A binder at this site on a bacterial Fido domain-containing protein has to cover a patch of exposed, leucine-rich helices while accommodating the polar and charged groups around it. Burying the leucines is favorable, but any glutamate, glutamine or backbone group buried with them needs a partner to replace the water it loses.

The target sequence is: MDRFIYITPEQAKITHEKTIQYSGGGTLEELDFGKLESVLYNIQNDDWYPTFVDKLTHLFFCTCQFHSFADGNKRLAITLSTLFLLLNGYLSIAETFLAKTENISLNVAASKIDKELLHKIMEAIMNGSYDEDEALKLEIYNAINREL

The starting binder, a nanobody (VHH), is: QLQLVESGGGLVQAGGSLRLSCTASGSANIMGWFRQGPGKEREFVAVIIQSLGVIYYVDSVKGRFTISRDNAKNTLYLQMNSLKSEDTAVYYCAAITLRDGKSSAYWGKGTRVTVSS

Modelled complex:
Amino acid sequence: MDRFIYITPEQAKITHEKTIQYSGGGTLEELDFGKLESVLYNIQNDDWYPTFVDKLTHLFFCTCQFHSFADGNKRLAITLSTLFLLLNGYLSIAETFLAKTENISLNVAASKIDKELLHKIMEAIMNGSYDEDEALKLEIYNAINREL
Amino acid sequence: QLQLVESGGGLVQAGGSLRLSCTASGSANIMGWFRQGPGKEREFVAVIIQSLGVIYYVDSVKGRFTISRDNAKNTLYLQMNSLKSEDTAVYYCAAITLRDGKSSAYWGKGTRVTVSS
Repeated sequence: MDRFIYITPEQAKITHEKTIQYSGGGTLEELDFGKLESVLYNIQNDDWYPTFVDKLTHLFFCTCQFHSFADGNKRLAITLSTLFLLLNGYLSIAETFLAKTENISLNVAASKIDKELLHKIMEAIMNGSYDEDEALKLEIYNAINREL
Repeated sequence: QLQLVESGGGLVQAGGSLRLSCTASGSANIMGWFRQGPGKEREFVAVIIQSLGVIYYVDSVKGRFTISRDNAKNTLYLQMNSLKSEDTAVYYCAAITLRDGKSSAYWGKGTRVTVSS
């Protein structure tokens, strides 16, 4: 019996199409859907992703980074992750998640926020501490503004 | 404080239809339906995320149920067709909104749907 309810690859494609239509267009072109498909299957493995936060982090991160589609990957990361929360009963944080992750998705896609920092962000959002965690906010600020 | 009132539940034979309504005292970006069958945990049924233009259904109801909303009336609907005995549950309306930077989930009291075989 599965611990969580997961988004299927077919549902992710439909979600991408609707995301593009709602946001005023763009191409539906698939560059490498197999990457996102692999993510959607891999997060189901509890040995690799033992907690919901691990699964959520991996889903969001990879959807932002893998360029499975030509357009809409950042918005898809937010949308799929929000759906994943709602499917699994994390209702009370879903609007906070939407409000906080738009800027985060941009900086994950730009490789300024790495997966480890993203995991901290996801933990803070899910446990309700994000707005009060000043050390985390500074860490995010430094990551976004660091010189390479 | 958002209040939610469900209506439209009842007894129906398998293969029949019902339409549930949920009237909200104000607007919410995310509204959806959940259900709790006898001896089971509450489970997701369907959701609308207004800001993203998303409608999503759990696989077990896809193609049979249709979620919609009337924003002018702050009313959420669930059209349930081709009902099965497995659809027997108390159906809860849920709304999630952001106020002063804080997300909150609100629930109705539920409306009972019984599908007889």

Residues are numbered sequentially along each chain, not by an antibody scheme. All structures and outcomes here are a structural model's predictions, plausible but untested by experiment.

In the starting complex, binder F34, I96, A105 and W107 gather around target L91, while binder I30, F44, V47, I49, V54 and Y56 cover target L83, L86 and L87. Binder Y56 and D59 hydrogen bond to target Q11, and binder N29 and S103 engage target E95 and the nearby backbone. Each candidate is made from, and compared with, the best design so far, called the template. Substitutions are always in the binder.

## Candidate 1: A105->V

Binder A105 lies against target L91 and S92, and A105->V gives it two more methyl groups. The modelled interface improves, and this candidate becomes the template.

Valine touches the same two residues, although binder S103 loses its packing against target T96. A somewhat larger nonpolar side chain probably fills the space beside the leucine more fully.

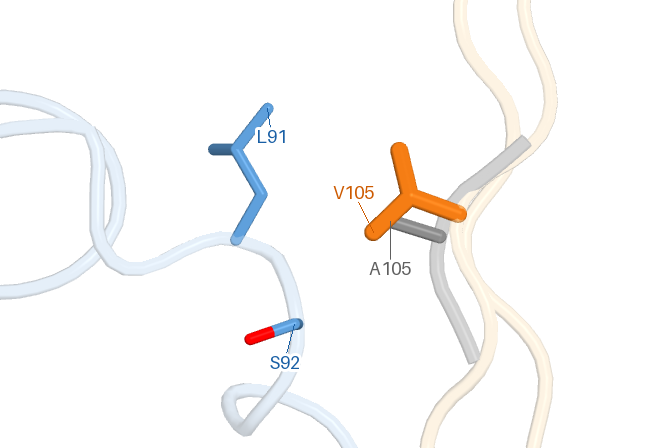
A105->V beside target L91 and S92, with the old side chain in gray, the new one in orange and target residues in blue. Only one of the repeated predictions is pictured each time, with dashes for its possible hydrogen bonds; a bond that most other predictions lack is treated as absent in the text.

## Candidate 2: L52->E, V54->Y, T97->V

Binder L52 rests on target T79 and L98, binder V54 on target T79 and L83, and binder T97 only grazes target E95. With glutamate, tyrosine and valine in their respective places, predicted binding is greatly reduced, and the template stays.

The model cannot place this binder reliably, so its new contacts are unknown. A charge and a bulky ring may both fit poorly on a largely nonpolar surface, but the three effects cannot be separated.

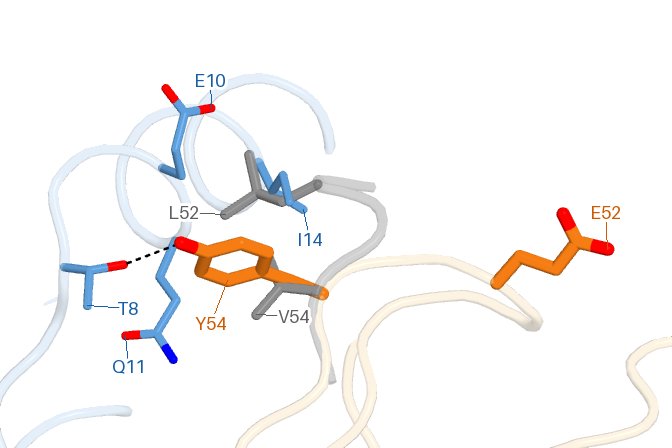
V54->Y and L52->E with target T8, E10, Q11 and I14, the template overlaid on the candidate's pose.

## Candidate 3: I96->Y, L98->N, S103->T

All three binder positions touch target E95. Binder I96 also reaches target L91, while binder S103 lies against target I93 and hydrogen bonds to the backbone of target S92 and E95. The candidate is a far poorer predicted binder and is set aside.

No dependable pose emerges. Extra bulk at binder positions 96 and 103 could crowd a closely fitted region, though no single substitution can be blamed.

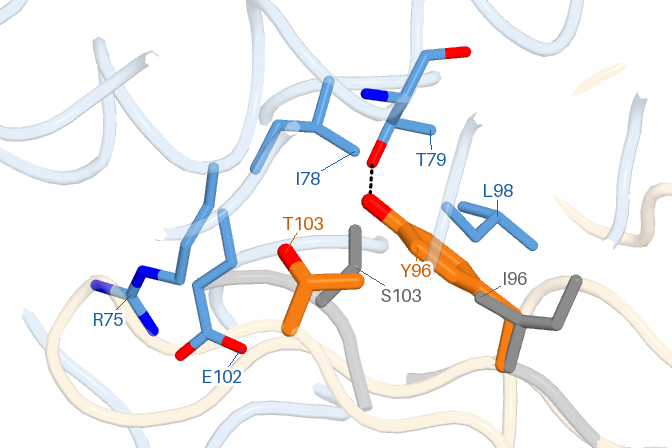
S103->T and I96->Y with target R75, I78, T79, L98 and E102, the template overlaid on the candidate's pose.

## Candidate 4: V47->I, S51->V, Y56->S

Binder V47 contacts target L86, and binder S51 just brushes target Y22 and L98. Binder Y56 spreads across target Q11, L83 and L87 and hydrogen bonds to the glutamine. When all three are replaced, the modelled interface deteriorates sharply, so the template is kept.

The binder's position becomes uncertain. Losing a ring that covers two leucines is a plausible cost, but either of the other substitutions could matter as much.

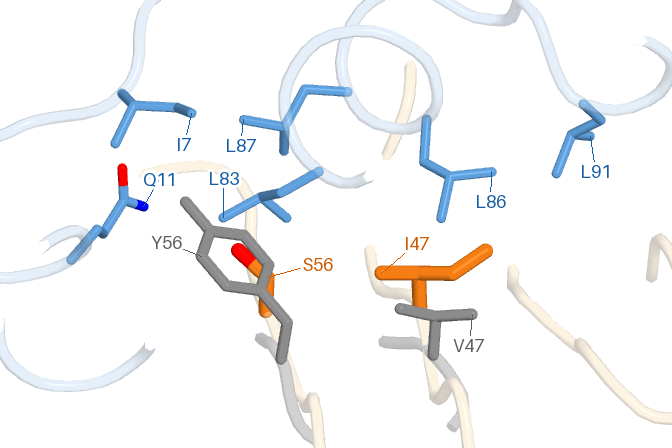
Y56->S and V47->I with target I7, Q11, L83, L86, L87 and L91.

## Candidate 5: S103->E

S103->E puts a longer, acidic side chain in place of the serine that touches target I93 and E95 and bonds to the backbone of target S92 and E95. The result is expected to be a weaker binder and is not carried forward.

The glutamate nevertheless lies along target S92 through E95, with hydrogen bonds to the backbone from target I93 through T96 and to the T96 side chain. Binder F44 also gains contact with target L86. These contacts do not explain the decline. Stripping water from a carboxylate, close to the acidic target E95, may cost more than the new bonds return.

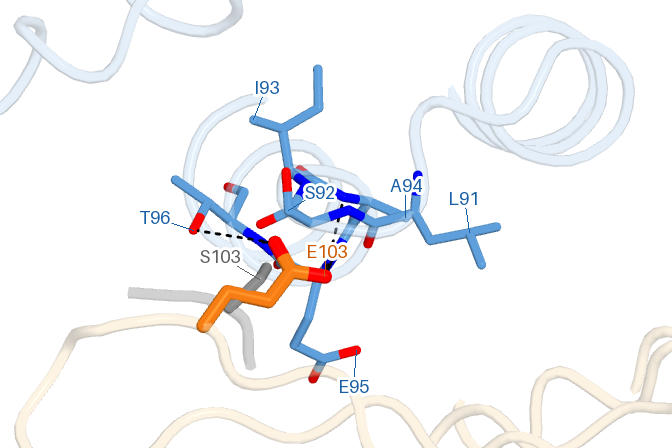
S103->E beside target residues L91 through T96.

## Candidate 6: S51->G

Binder S51 makes only glancing contact with target Y22 and L98, and S51->G removes its side chain. Predicted binding is much reduced, and serine stays.

The model finds no convincing placement, which the loss of such slight contacts does not explain. Serine may help set the shape of the loop carrying binder L52 and V54, whereas glycine would leave it more flexible.

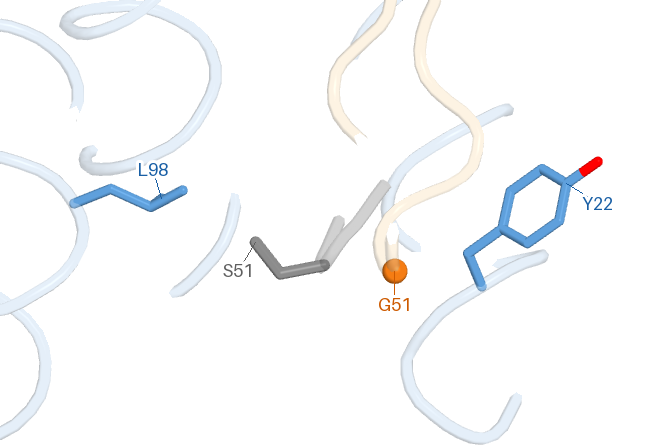
S51->G with target Y22 and L98.

## Candidate 7: N29->D, L98->F, S103->I

Binder N29, L98 and S103 all lean on target E95, with the asparagine hydrogen bonding to that glutamate and the serine to the target backbone. Exchanging them for aspartate, phenylalanine and isoleucine gives a much poorer predicted binder, leaving the template as it is.

The pose is too uncertain to interpret. Aspartate would face a like charge and isoleucine has no hydroxyl to offer the backbone, so both are suspects, although neither is tested alone.

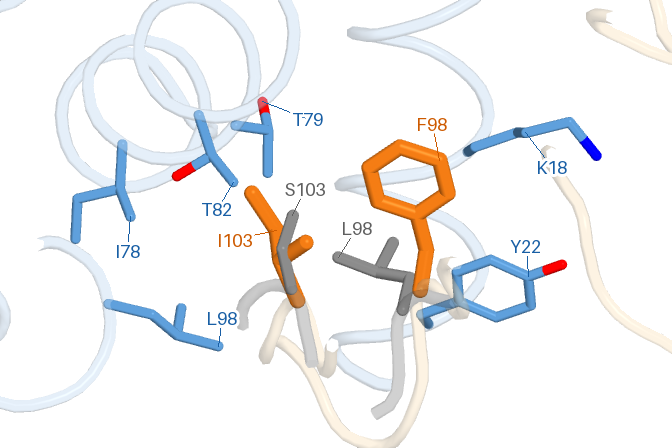
S103->I and L98->F with target K18, Y22, I78, T79, T82 and L98, the template overlaid on the candidate's pose.

## Candidate 8: L98->R

Binder L98 sits against target E95, a nonpolar side chain beside an acid, and L98->R makes it long and basic. Predicted binding is improved, and the arginine joins V105 in the template.

Binder R98 keeps the contact with target E95 and extends to target A99. Elsewhere, binder F44 picks up target L86 and binder I30 lets go of target A94. Arginine probably suits this polar edge because its stem can pack while its tip remains in water. No salt bridge appears, however, and its charge lies near the like charge of target K100, so simple attraction is an incomplete explanation.

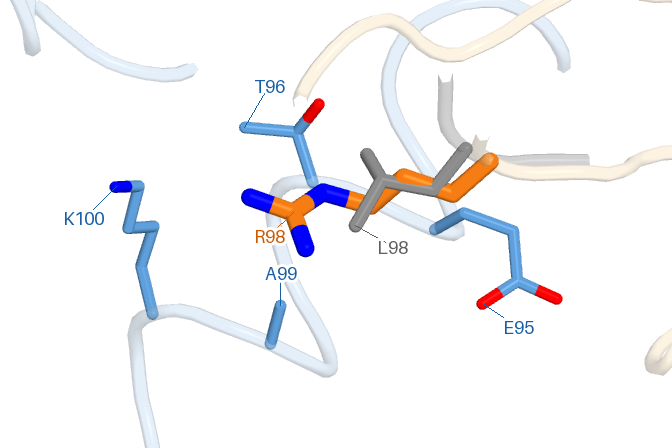
L98->R with target E95, T96, A99 and K100.

## Candidate 9: S51->M

In the current template, the backbone of binder S51 hydrogen bonds to target R75. S51->M introduces a long nonpolar side chain there. The modelled interface deteriorates markedly, and the substitution is dropped.

Methionine reaches target L98, as does binder I49, and target E95 gains a salt bridge from binder R98 and a hydrogen bond from binder S103. However, the bond to target R75 disappears, and binder F44, V54 and R98 lose their contacts with target L86, L83 and A99, respectively. Making room for methionine seems to disturb packing across the site.

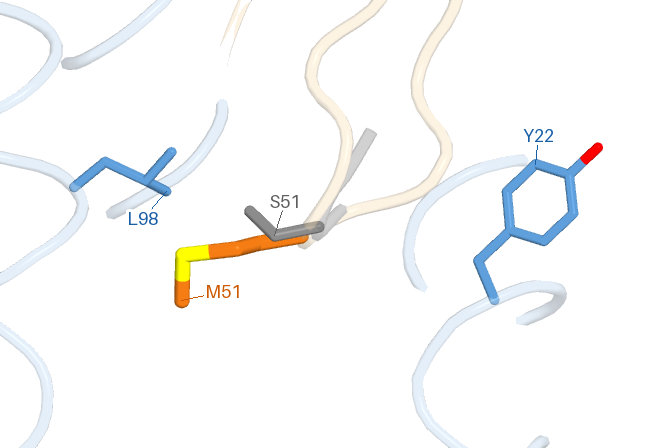
S51->M with target Y22 and L98.

## Candidate 10: S51->N

S51->N is a smaller, polar enlargement of the same serine, whose backbone bonds to target R75. This candidate is a poorer predicted binder, so the template stands.

The backbone bond survives, binder I49 gains target L83, and binder R98 and S103 again form a salt bridge and a hydrogen bond with target E95. Meanwhile, binder N29 loses that glutamate altogether, and binder S103 loses a bond to the backbone of target T96. Taken with glycine and methionine, this suggests that serine has the size and backbone preferences that the loop needs.

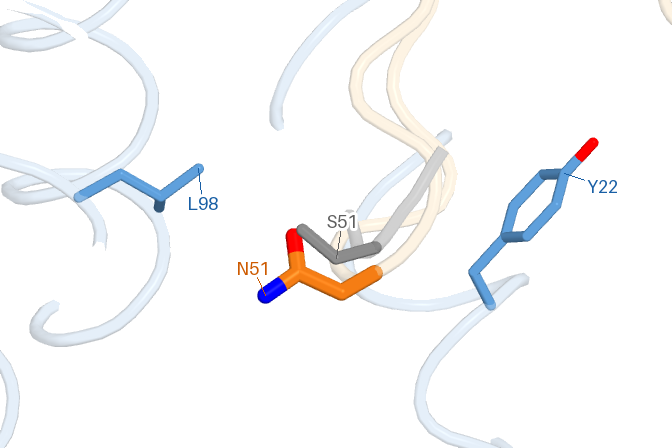
S51->N beside target Y22 and L98.

## Candidate 11: I30->R

Binder I30 touches both target L86 and E95, and I30->R places a positive charge between the leucine and the acid. The candidate is expected to be a far weaker binder and is not kept.

There is no trustworthy pose to inspect. Binder position 30 probably belongs to the nonpolar center of the interface, where a nearby glutamate cannot compensate for burying a large charged group.

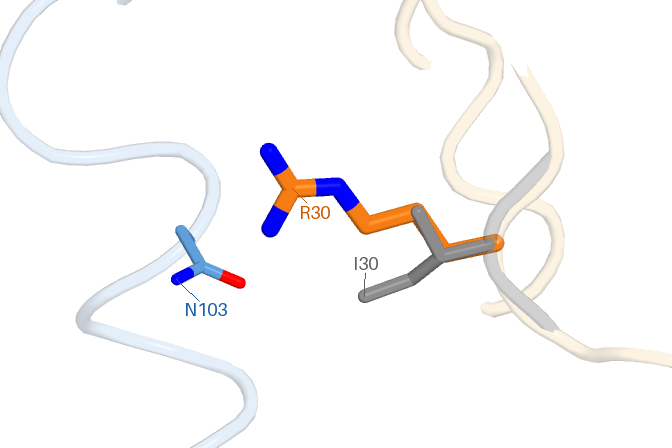
I30->R with target N103, the template overlaid on the candidate's pose.

## Candidate 12: L52->Q, G53->L, Y56->E

Binder L52 contacts target T79 and L98, and binder G53 skims target K18 and Y22. Binder Y56 covers target I7, Q11, L83 and L87 and hydrogen bonds to the glutamine. With the three substitutions together, predicted binding is strongly reduced, and none is retained.

Binder Q52 hydrogen bonds to target T79 and still touches target L98, while binder L53 meets target Y22. Binder E56 bonds to target T15 but keeps only target L83 of the ring's former partners. The backbone of binder I55 gains a bond to target K18, and binder D59 loses its bond to target Q11. The new polar contacts probably fail to repay the lost nonpolar coverage, though each substitution's share is unknown.

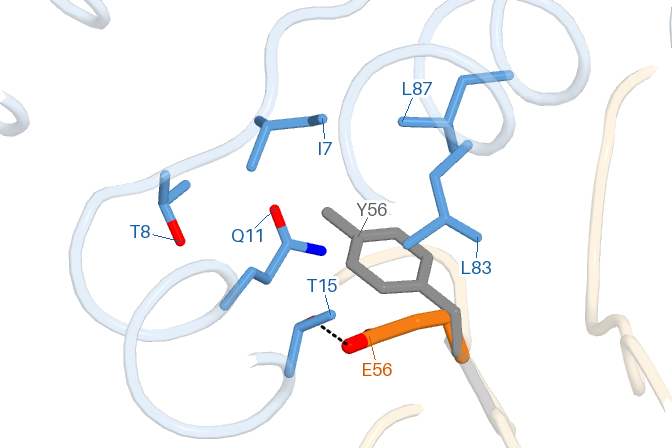
Y56->E with target I7, T8, Q11, T15, L83 and L87.

## Candidate 13: I30->Y, Y56->M, V105->L

These substitutions enlarge binder I30, next to target L86 and E95, and binder V105, next to target L91 and S92. They also put a flexible chain in place of the ring lying over target I7, Q11, L83 and L87. The modelled interface deteriorates severely, and the template remains.

The model cannot settle on a binding arrangement. All three new side chains are largely nonpolar, which suggests that shape matters here as well as hydrophobicity.

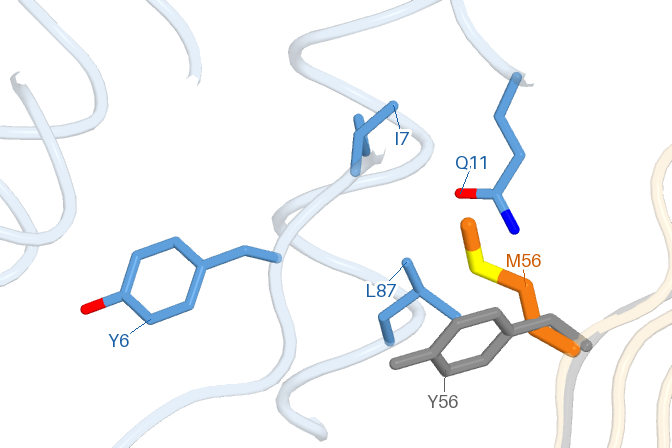
Y56->M with target Y6, I7, Q11 and L87, the template overlaid on the candidate's pose.

## Candidate 14: Y56->F, I96->M, V105->A

Y56->F removes the hydroxyl from the tyrosine that bonds to target Q11 and covers target I7, L83 and L87. I96->M replaces a branched residue touching target L91 and E95, and V105->A restores alanine beside target L91 and S92. The combination is a better predicted binder and becomes the template.

Binder F56 still lies over target Q11, L83 and L87, without the hydrogen bond or the contact with target I7. Binder M96 touches only target L91, and binder A105 keeps both of valine's partners. Binder S103 now packs against target T96 instead of hydrogen bonding to it. The ring appears to matter more than its hydroxyl, but the gain cannot be assigned to one substitution. Since valine is favored when tested alone, alanine may either suit the new methionine or carry a cost that the others outweigh.

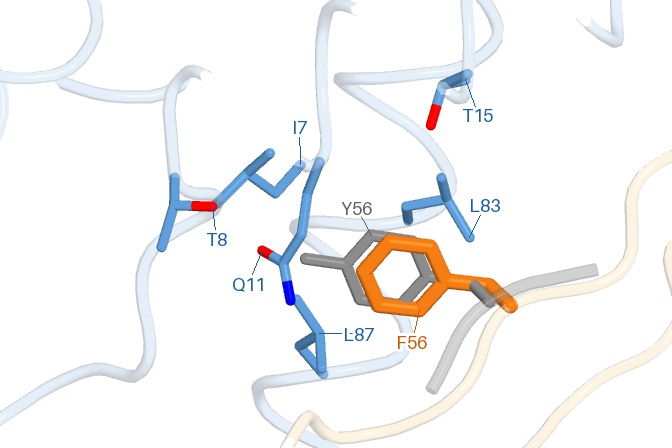
Y56->F with target I7, T8, Q11, T15, L83 and L87.

## Candidate 15: N29->Y

Binder N29 rests against target E95 and hydrogen bonds to it, and N29->Y exchanges its compact amide for a large phenol. This is expected to be a much weaker binder, so asparagine stays.

No reliable complex is predicted. Tyrosine can also donate a hydrogen bond, but its hydroxyl probably lies too far out to reproduce the asparagine's geometry.

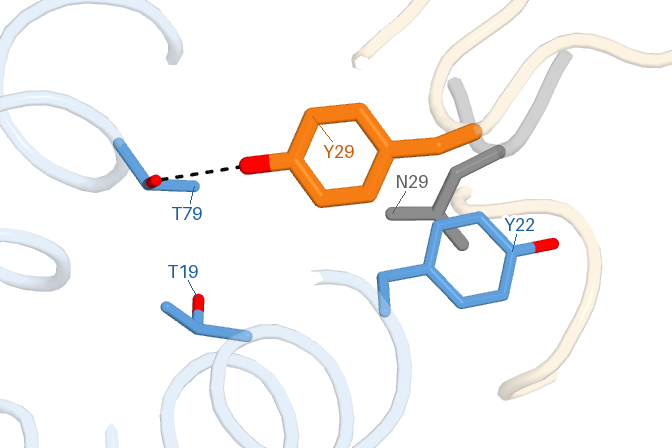
N29->Y with target T19, Y22 and T79, the template overlaid on the candidate's pose.

## What the predictions favor

Candidate 14 ranks best overall. It differs from the start by Y56->F, I96->M and L98->R, and it is a far better predicted binder, with a confidently modelled interface.

Its sequence is: QLQLVESGGGLVQAGGSLRLSCTASGSANIMGWFRQGPGKEREFVAVIIQSLGVIFYVDSVKGRFTISRDNAKNTLYLQMNSLKSEDTAVYYCAAMTRRDGKSSAYWGKGTRVTVSS

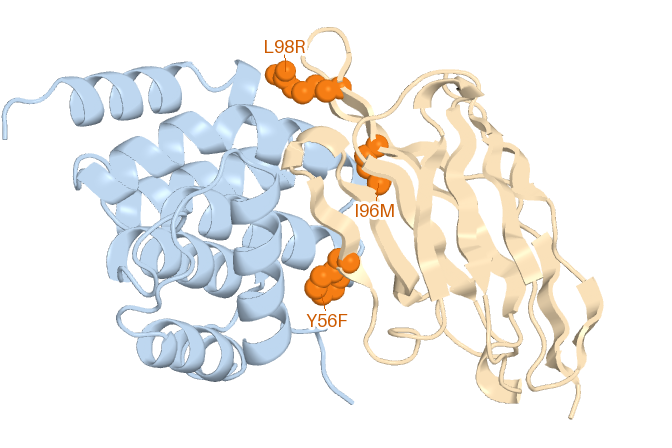
The whole final complex, with the target in pale blue, the binder in pale orange and the side chains that differ from the start as orange spheres.

The predictions favor a closely fitted nonpolar surface over the target's leucines. Binder F34, M96, A105 and W107 surround target L91, with alanine or valine suitable at position 105. Binder F44, V47 and I49 cover target L86, and binder I30, L52 and V54 share target T79, L83 and L98. An aromatic ring at binder position 56 spans target Q11, L83 and L87 and can do without a hydroxyl.

At the polar edges, the favored arrangement has binder N29 bonding to target E95, binder S103 to the neighboring backbone and binder D59 to target Q11. Arginine is preferred to leucine at binder position 98, and serine at binder position 51 outranks every replacement tried despite making little contact.

The predictions argue against arginine at binder position 30, glutamate at 103 and a bulky ring at 29. Less directly, since those substitutions come in groups, they also disfavor polar residues at 52 and loss of the ring at 56. Extra hydrogen bonds or a salt bridge are not enough to improve predicted binding here when they come with a buried charge or the loss of existing contacts.